Interviewer: The target is the anti-sigma factor antagonist from Eubacteriales Family XIII. Incertae Sedis.

Target sequence: MSLKIQSKFNEELEKWDFVAAGEVDISTAPQLRELLNGAYQEKKADILIHMDDLTYIDSTGLGVIIGAFGRMQENKNKITLINPKENIKKLLSITSLDRILCSEI

Starting minibinder: EEEEEEEYLIIYQQLMDEIVDVFELIVENAGDKKIVEPLLKRLVKLAKKAIELVKKAGDPDEYDDAKFFVRHLFKQLKNKNGFKVFFKLLQ

A model of the two together, with the target as the first chain:
């Protein structure tokens, strides 16, 4: 199991750009949580997560994203998931998370 | 110590995956009270187990993650037509 995450604050959009590649499961979810929380602590802004190369995410990974989103509500910031693959789109739809996390389309 | 951490992670992952599976079955069968009612009871039981597990583990961020996730799912059930009545019955 491996997860590679790159993060950069996008000065033009004034939002965090995250690029996630690989798999999010119980063994890699803490890495995602730490990076999301760390970015938000560094600069309170919206987060975009580019998922073009993310092949898998389980319920614990979704929990990480929703947890981060919930903690960001104090500043009315949001997380937006960009280009999730078909299998991940189905999971987001089943859980109705697409209505919250994919609304920027 | 490492063995306990691995067992916890496996159990938590299984609980969270089963929560999603049961949630999906509830939504798919929303018009059939006979199918949905036992699934709602199962979902509540699973959610309580998952929340208790992460609470005992002592990681506050993981606890928040689980609480927000479960709350989101139950909110969706409360917003579906007949589920408001069933959700109240299972409290």

All structures and effects on binding here are computed, not measured.

What does E62A do in the binder's third helix?

Designer: It is predicted to improve binding and is carried forward. Glu62 only grazes target Ile26 and Arg33, and alanine still brushes Arg33. Binder Asp65 gains contact with target Val64, while binder Met16 loses its backbone hydrogen bond to target Ser59. Binder Asp17 no longer sits near target Asp58, so reduced repulsion may contribute.

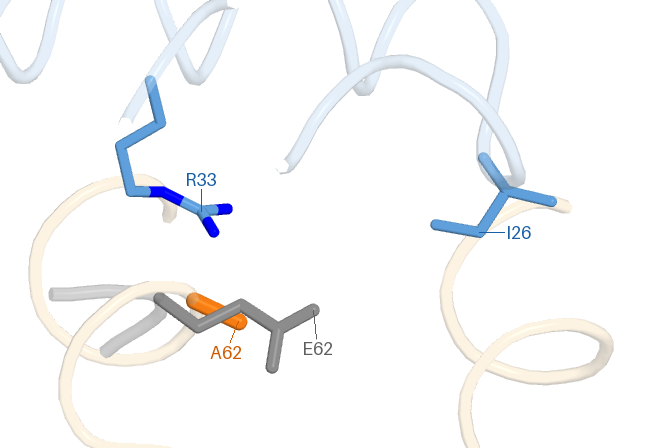
E62A beside target Ile26 and Arg33, with the old side chain gray, the new one orange and target residues blue. Here and below, any dashes link polar atoms that lie close in one sampled model; the discussion ignores those that don't recur across predictions.

Interviewer: And H72F, on the same helix?

Designer: It is predicted to be neutral and is not kept. His72 hydrogen-bonds to the target's Thr95 backbone and touches Leu97 and Ile100. Phenylalanine meets target Ile66, Phe69, Gly70 and Ile100, so nonpolar contact may offset the lost bond.

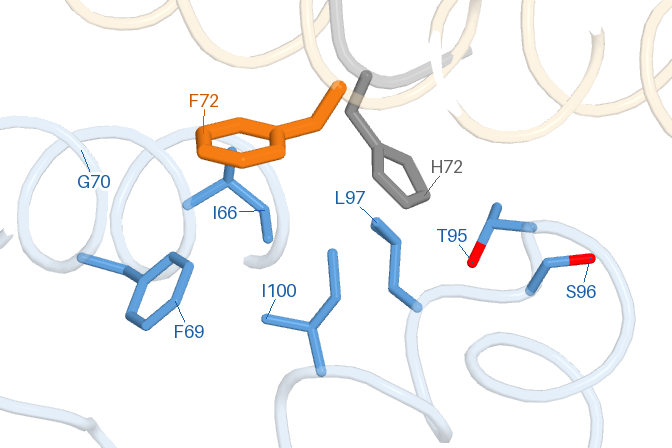
H72F with target Ile66, Phe69, Thr95 and Ile100.

Interviewer: What if H72F comes with E24A, D61A and F69L?

Designer: That mutant ranks worse than the best design so far. Both alanines keep their positions' contacts, but binder Phe69 touches target Leu62, Gly63 and Ile66, whereas leucine reaches only Gly63. The repulsion between binder Asp17 and target Asp58 also returns, and either change could matter.

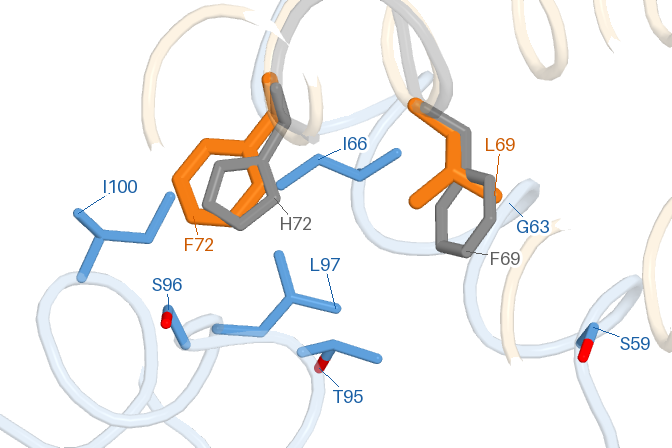
H72F and F69L with target Gly63, Ile66, Leu97 and Ile100.

Interviewer: How about Y12F, F69L, H72F and K84H?

Designer: The modelled interface deteriorates sharply. Position 12 still touches target Thr60, and position 84 has no steady partner. Leu69 retains only target Ile66, Phe72 lacks histidine's hydrogen bond, and binder Asp65 loses its salt bridge to target Arg71. These losses may add up.

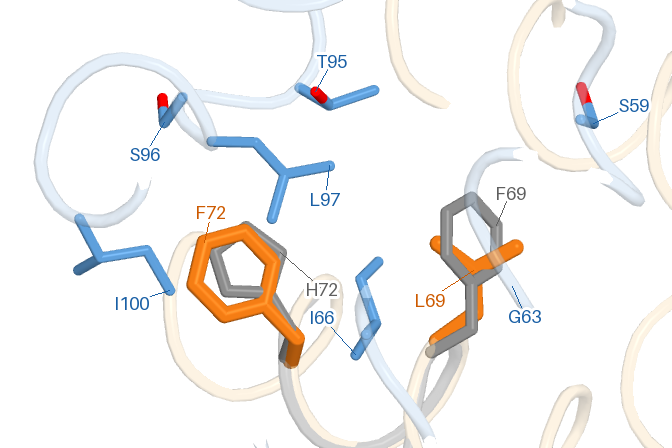
H72F and F69L with target Ile66, Thr95, Ser96 and Leu97.

Interviewer: What about L9E, D65N, F68Y and Q76L?

Designer: They are predicted to be strongly deleterious, and the binder cannot be placed reliably. Asp65 normally pairs with target Arg33 and Arg71, and Leu9 rests against target Ile26. Neutralizing the first and charging the second are plausible causes.

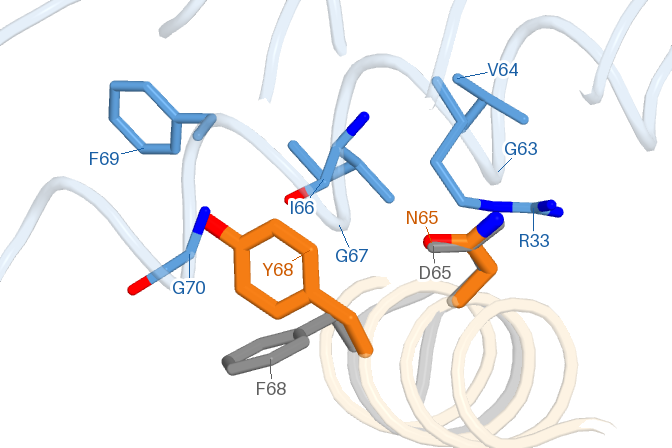
D65N and F68Y laid onto the earlier pose, with target Arg33, Gly63 and Gly67.

Interviewer: And L9E with Q13F, F23L and D61G?

Designer: This ranks far worse. In the first helix, Phe13 cannot make glutamine's hydrogen bond to target Asp58, Glu9 hardly reaches target Ile26, and Leu23 loses target Ile94. Binder Asp17 also loses its bond to target Ser59. A new salt bridge from binder Glu24 to target Lys90 apparently cannot compensate.

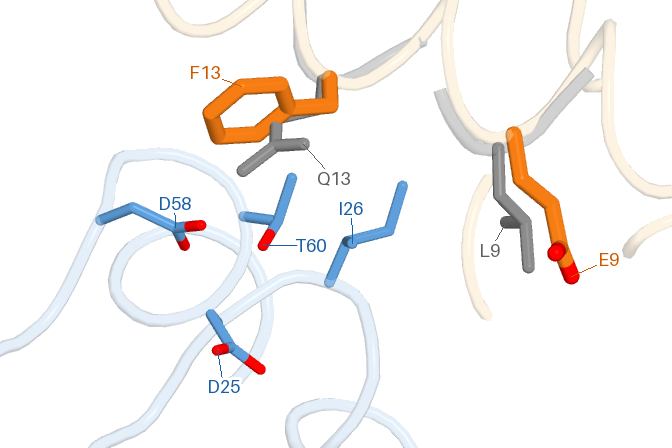
Q13F and L9E with target Asp25, Ile26, Asp58 and Thr60.

Interviewer: What happens with L9M, E24Y, D65V and L73S?

Designer: They are predicted to destabilize the complex greatly. No dependable pose emerges, but valine cannot supply Asp65's salt bridges, and serine offers less nonpolar surface where Leu73 meets target Thr95.

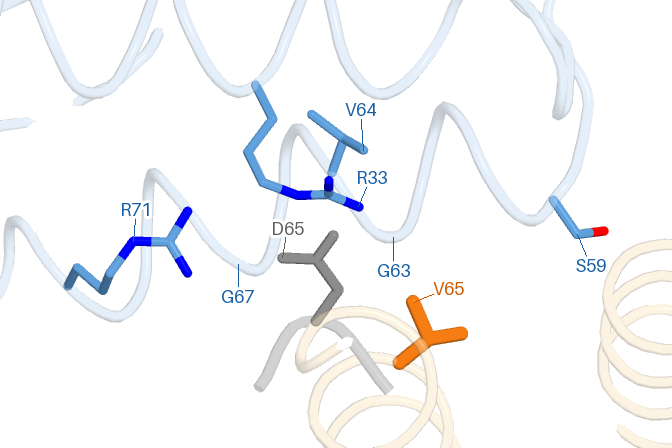
D65V laid onto the earlier pose, with target Arg33, Val64 and Arg71.

Interviewer: How do L9F, V20I, D65N and F68Y fare?

Designer: They rank far worse. Ile20 adds target Ser59 and Leu91 to its Thr95 contact, but Asn65 forms neither salt bridge and keeps only target Gly63. Although binder Asp61 now pairs with target Arg33, the charge may be better placed at 65.

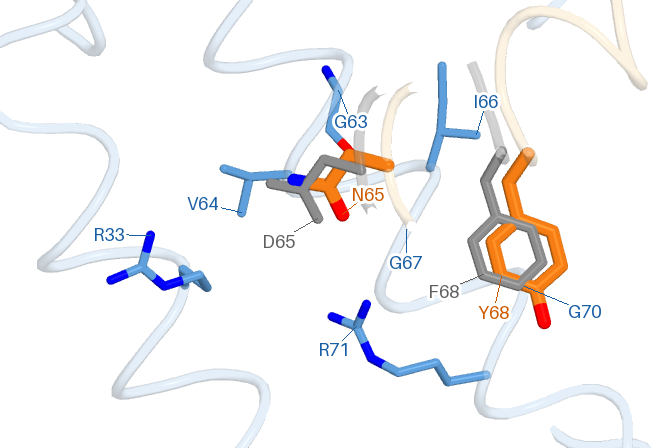
D65N and F68Y with target Arg33, Gly63, Ile66 and Arg71.

Interviewer: What of Q13V, F23L, F68L and F69R?

Designer: They are predicted to impair binding severely, leaving the pose uncertain. Valine cannot reproduce Gln13's bond to target Asp58, and arginine brings charge to where binder Phe69 meets nonpolar target Leu62 and Ile66. Either may contribute, as may the lost rings at 23 and 68.

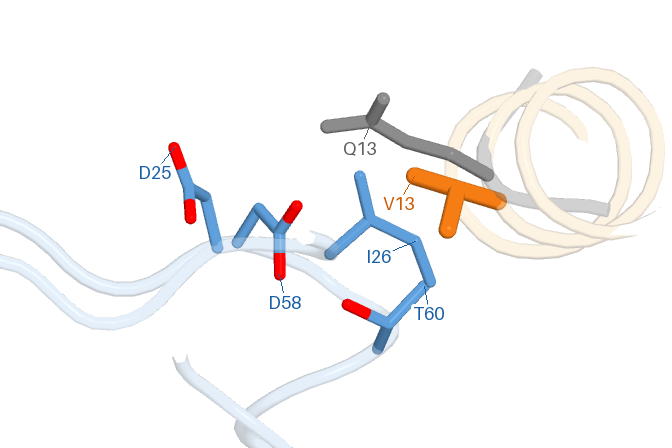
Q13V laid onto the earlier pose, with target Ile26, Asp58 and Thr60.

Interviewer: And F68Y alone?

Designer: It ranks about the same and is set aside. The ring still lies over target Gly67 and Gly70, where the absence of side chains leaves room, and adds Ile66. By itself, then, it seems unlikely to explain the earlier losses.

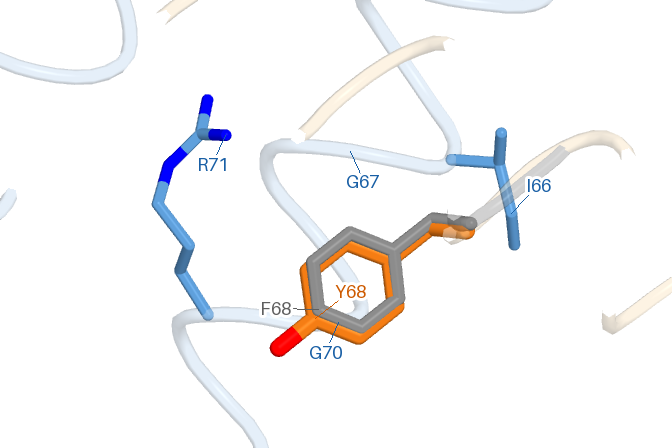
F68Y with target Ile66, Gly67, Gly70 and Arg71.

Interviewer: What do E24I, A62H, D65Q and F69S do?

Designer: The modelled interface deteriorates greatly, with no trustworthy placement. Glutamine removes the charge facing the target's arginines, and serine removes the ring covering target Leu62, Gly63 and Ile66. Both are suspects, but neither is isolated.

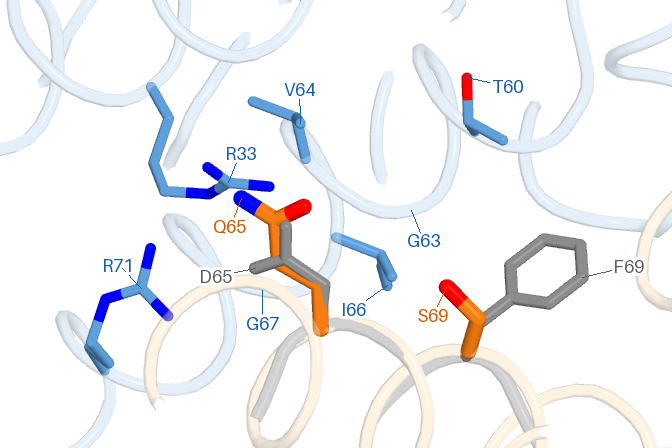
D65Q and F69S laid onto the earlier pose, with target Arg33, Gly63, Ile66 and Arg71.

Interviewer: What about D61A by itself?

Designer: It is predicted to be neutral. Alanine touches target Arg33 as aspartate does, suggesting that this charge is dispensable.

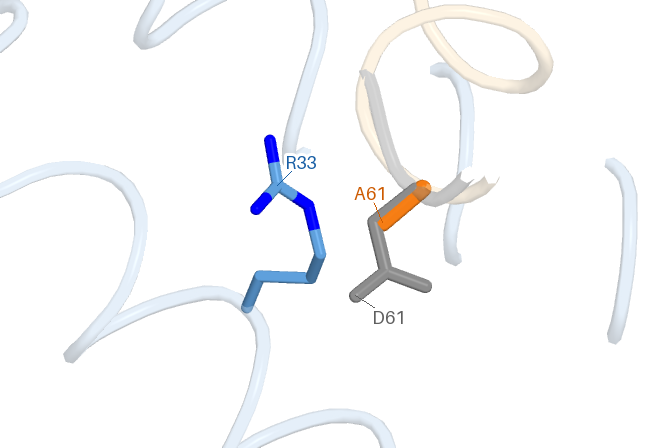
D61A with target Arg33.

Interviewer: And D61P?

Designer: The ranking is again essentially unchanged, so Asp61 stays. Proline preserves the contact with target Arg33. Binder Met16 regains its bond to target Ser59, while binder Asp17 again approaches the like-charged target Asp58.

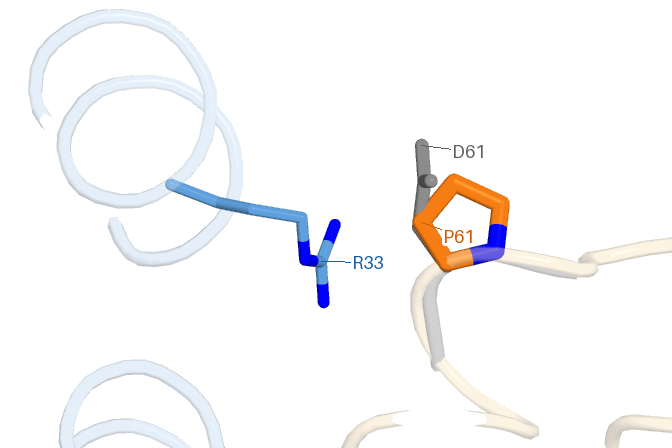
D61P with target Arg33.

Interviewer: How about Q13A, D17N, F68Y and Q76E?

Designer: Together they are predicted to stabilize the complex, and all are carried forward. Asn17 hydrogen-bonds to both the side chain and backbone of target Ser59, without a negative charge near Asp58. That may outweigh Ala13 giving up target Asp58 and Thr60 and keeping only Ile26. Tyr68 adds target Ile66, and Glu76 stays against target Ser96. No single replacement can take the credit.

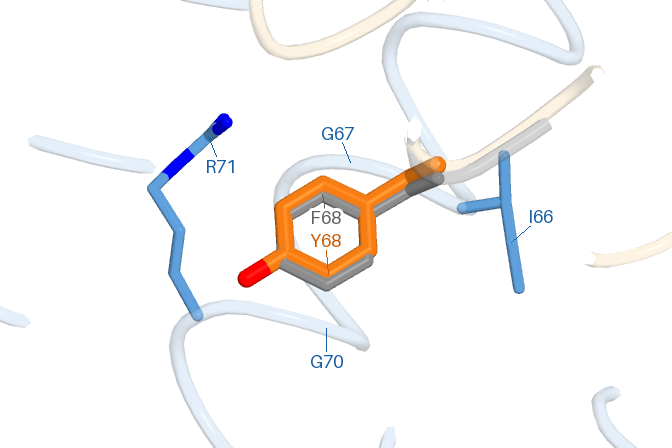
F68Y with target Ile66, Gly67, Gly70 and Arg71.

Interviewer: From there, what do L9A, A13S, E24S and A62I do?

Designer: They are predicted to be deleterious. Ala9 and Ser13 both touch target Ile26, and Ile62 only skims target Arg33. Ser24 largely loses glutamate's contact with target Ile94, and binder Asp65 loses target Arg71, which may explain the decline.

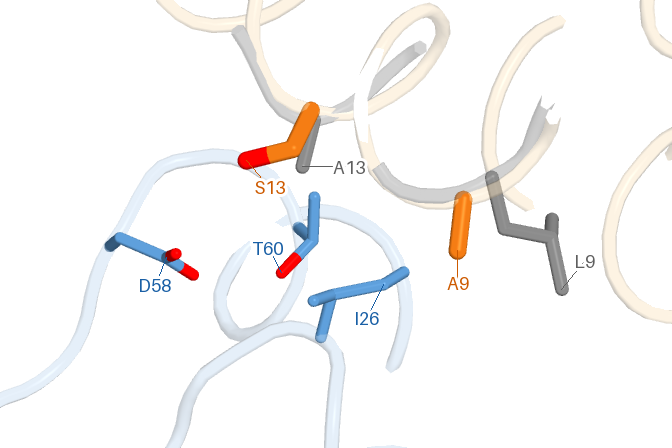
A13S and L9A with target Ile26, Asp58 and Thr60.

Interviewer: And M16D, D64E, D65S and Y68I?

Designer: This mutant ranks worse. Asp16 bonds to target Ser59, but binder Asn17 loses its own bonds there. Glu64 and Ser65 give up their positions' salt bridges to the target's arginines, and Ile68 leaves target Gly67 and Gly70. Glu64 keeps its charge, so geometry probably matters too.

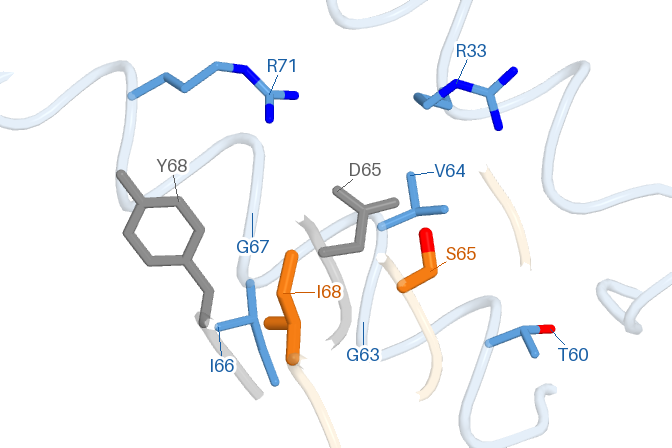
D65S and Y68I with target Arg33, Gly63, Ile66 and Arg71.

Interviewer: What about L9Y, Y12H, D61Q and H72Y?

Designer: The set is predicted to be neutral and is not adopted. Tyr9 gains a fuller contact with target Ile26 as His12 leaves it. Tyr72 exchanges the bond to target Thr95 for contacts with target Ile66, Phe69 and Ile100. These trades may cancel.

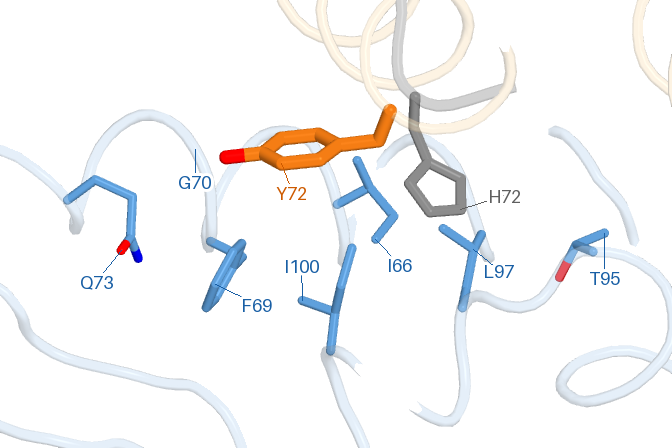
H72Y with target Ile66, Phe69, Thr95 and Ile100.

Interviewer: How do A13T, V20A, F23I and H72L fare?

Designer: They are predicted to impair binding greatly, and the pose is unresolved. Binder Val20, Phe23 and His72 all converge on target Thr95, so trimming or reshaping them together may undo that patch.

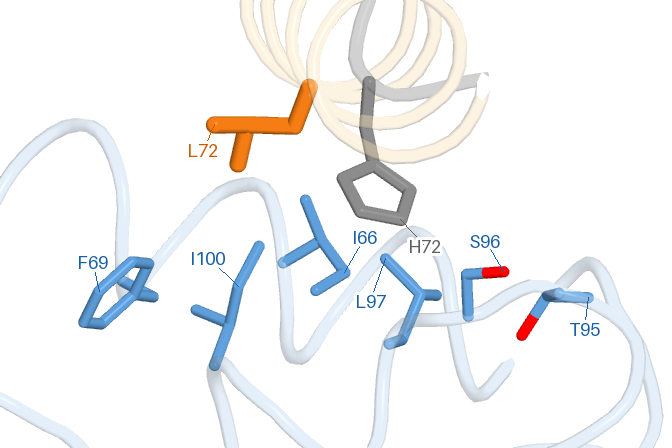
H72L with target Thr95, Ser96, Leu97 and Ile100.

Interviewer: And E5R, D61G, F69L and H72F?

Designer: The modelled interface improves, and these replacements are kept. Phe72 trades the bond to target Thr95 for contact with Ser96 and Ile100, retaining Leu97. Leu69 loses target Leu62 but holds Ser59, Gly63 and Ile66. Arg5 has no steady partner, and Gly61 scarcely meets target Arg33. F69L and H72F also appear in mutants that rank worse, so their surroundings probably matter. The contacts do not fully explain the gain, especially as binder Asp65 loses target Arg71.

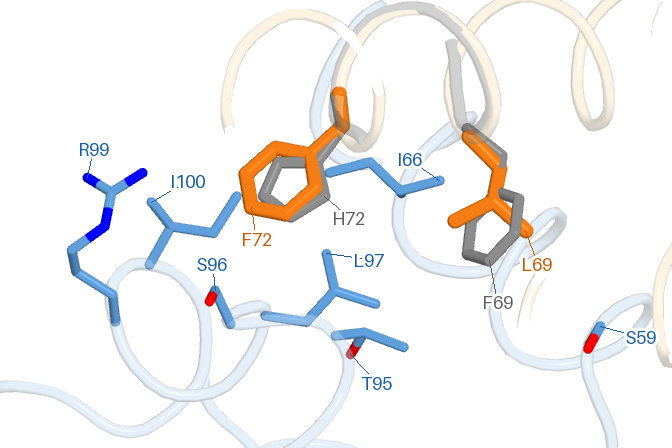
F69L and H72F with target Ser59, Ile66, Ser96, Leu97 and Ile100.

Interviewer: Which design is best overall?

Designer: That last mutant, which ranks far better than the start and has a confidently predicted interface. It carries E5R, Q13A, D17N, D61G, E62A, F68Y, F69L, H72F and Q76E.

Final sequence: EEEEREEYLIIYAQLMNEIVDVFELIVENAGDKKIVEPLLKRLVKLAKKAIELVKKAGDPGAYDDAKYLVRFLFKELKNKNGFKVFFKLLQ

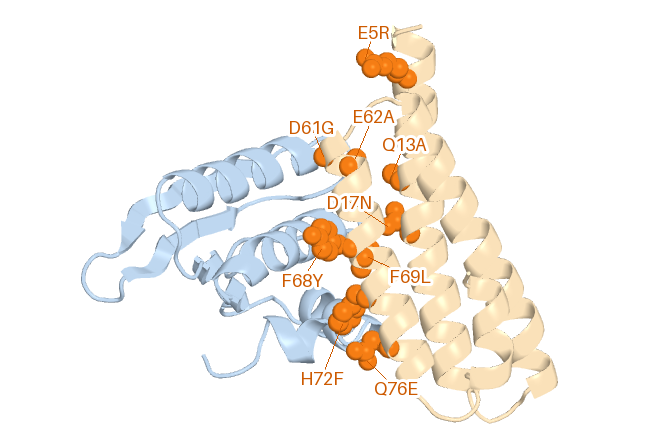
The final complex, with the target pale blue, the binder pale orange and side chains that differ from the start as orange spheres.

Interviewer: What does this target want from a binder?

Designer: On the binder's third helix, the predictions favor acids facing arginines: Asp64, Asp65 and Glu76 pair with target Arg71, Arg33 and Arg99, respectively. Between them, they favor an aromatic ring at 68 over target Gly67 and Gly70, a hydrophobic residue at 69 against target Gly63 and Ile66, and a ring at 72 near target Leu97 and Ile100.

On the first helix, they favor a neutral hydrogen-bonding side chain at 17 for target Ser59, with Tyr12 and Ala13 covering target Ile26. Nonpolar Val20 and Phe23 join binder Leu73 around target Thr95, while Glu24 lies against target Ile94.

Binder position 61 tolerates variety. The predictions argue against removing the charge at 65, putting polar or charged residues at 69, or shrinking Phe23, although each warning comes from replacements made in combination.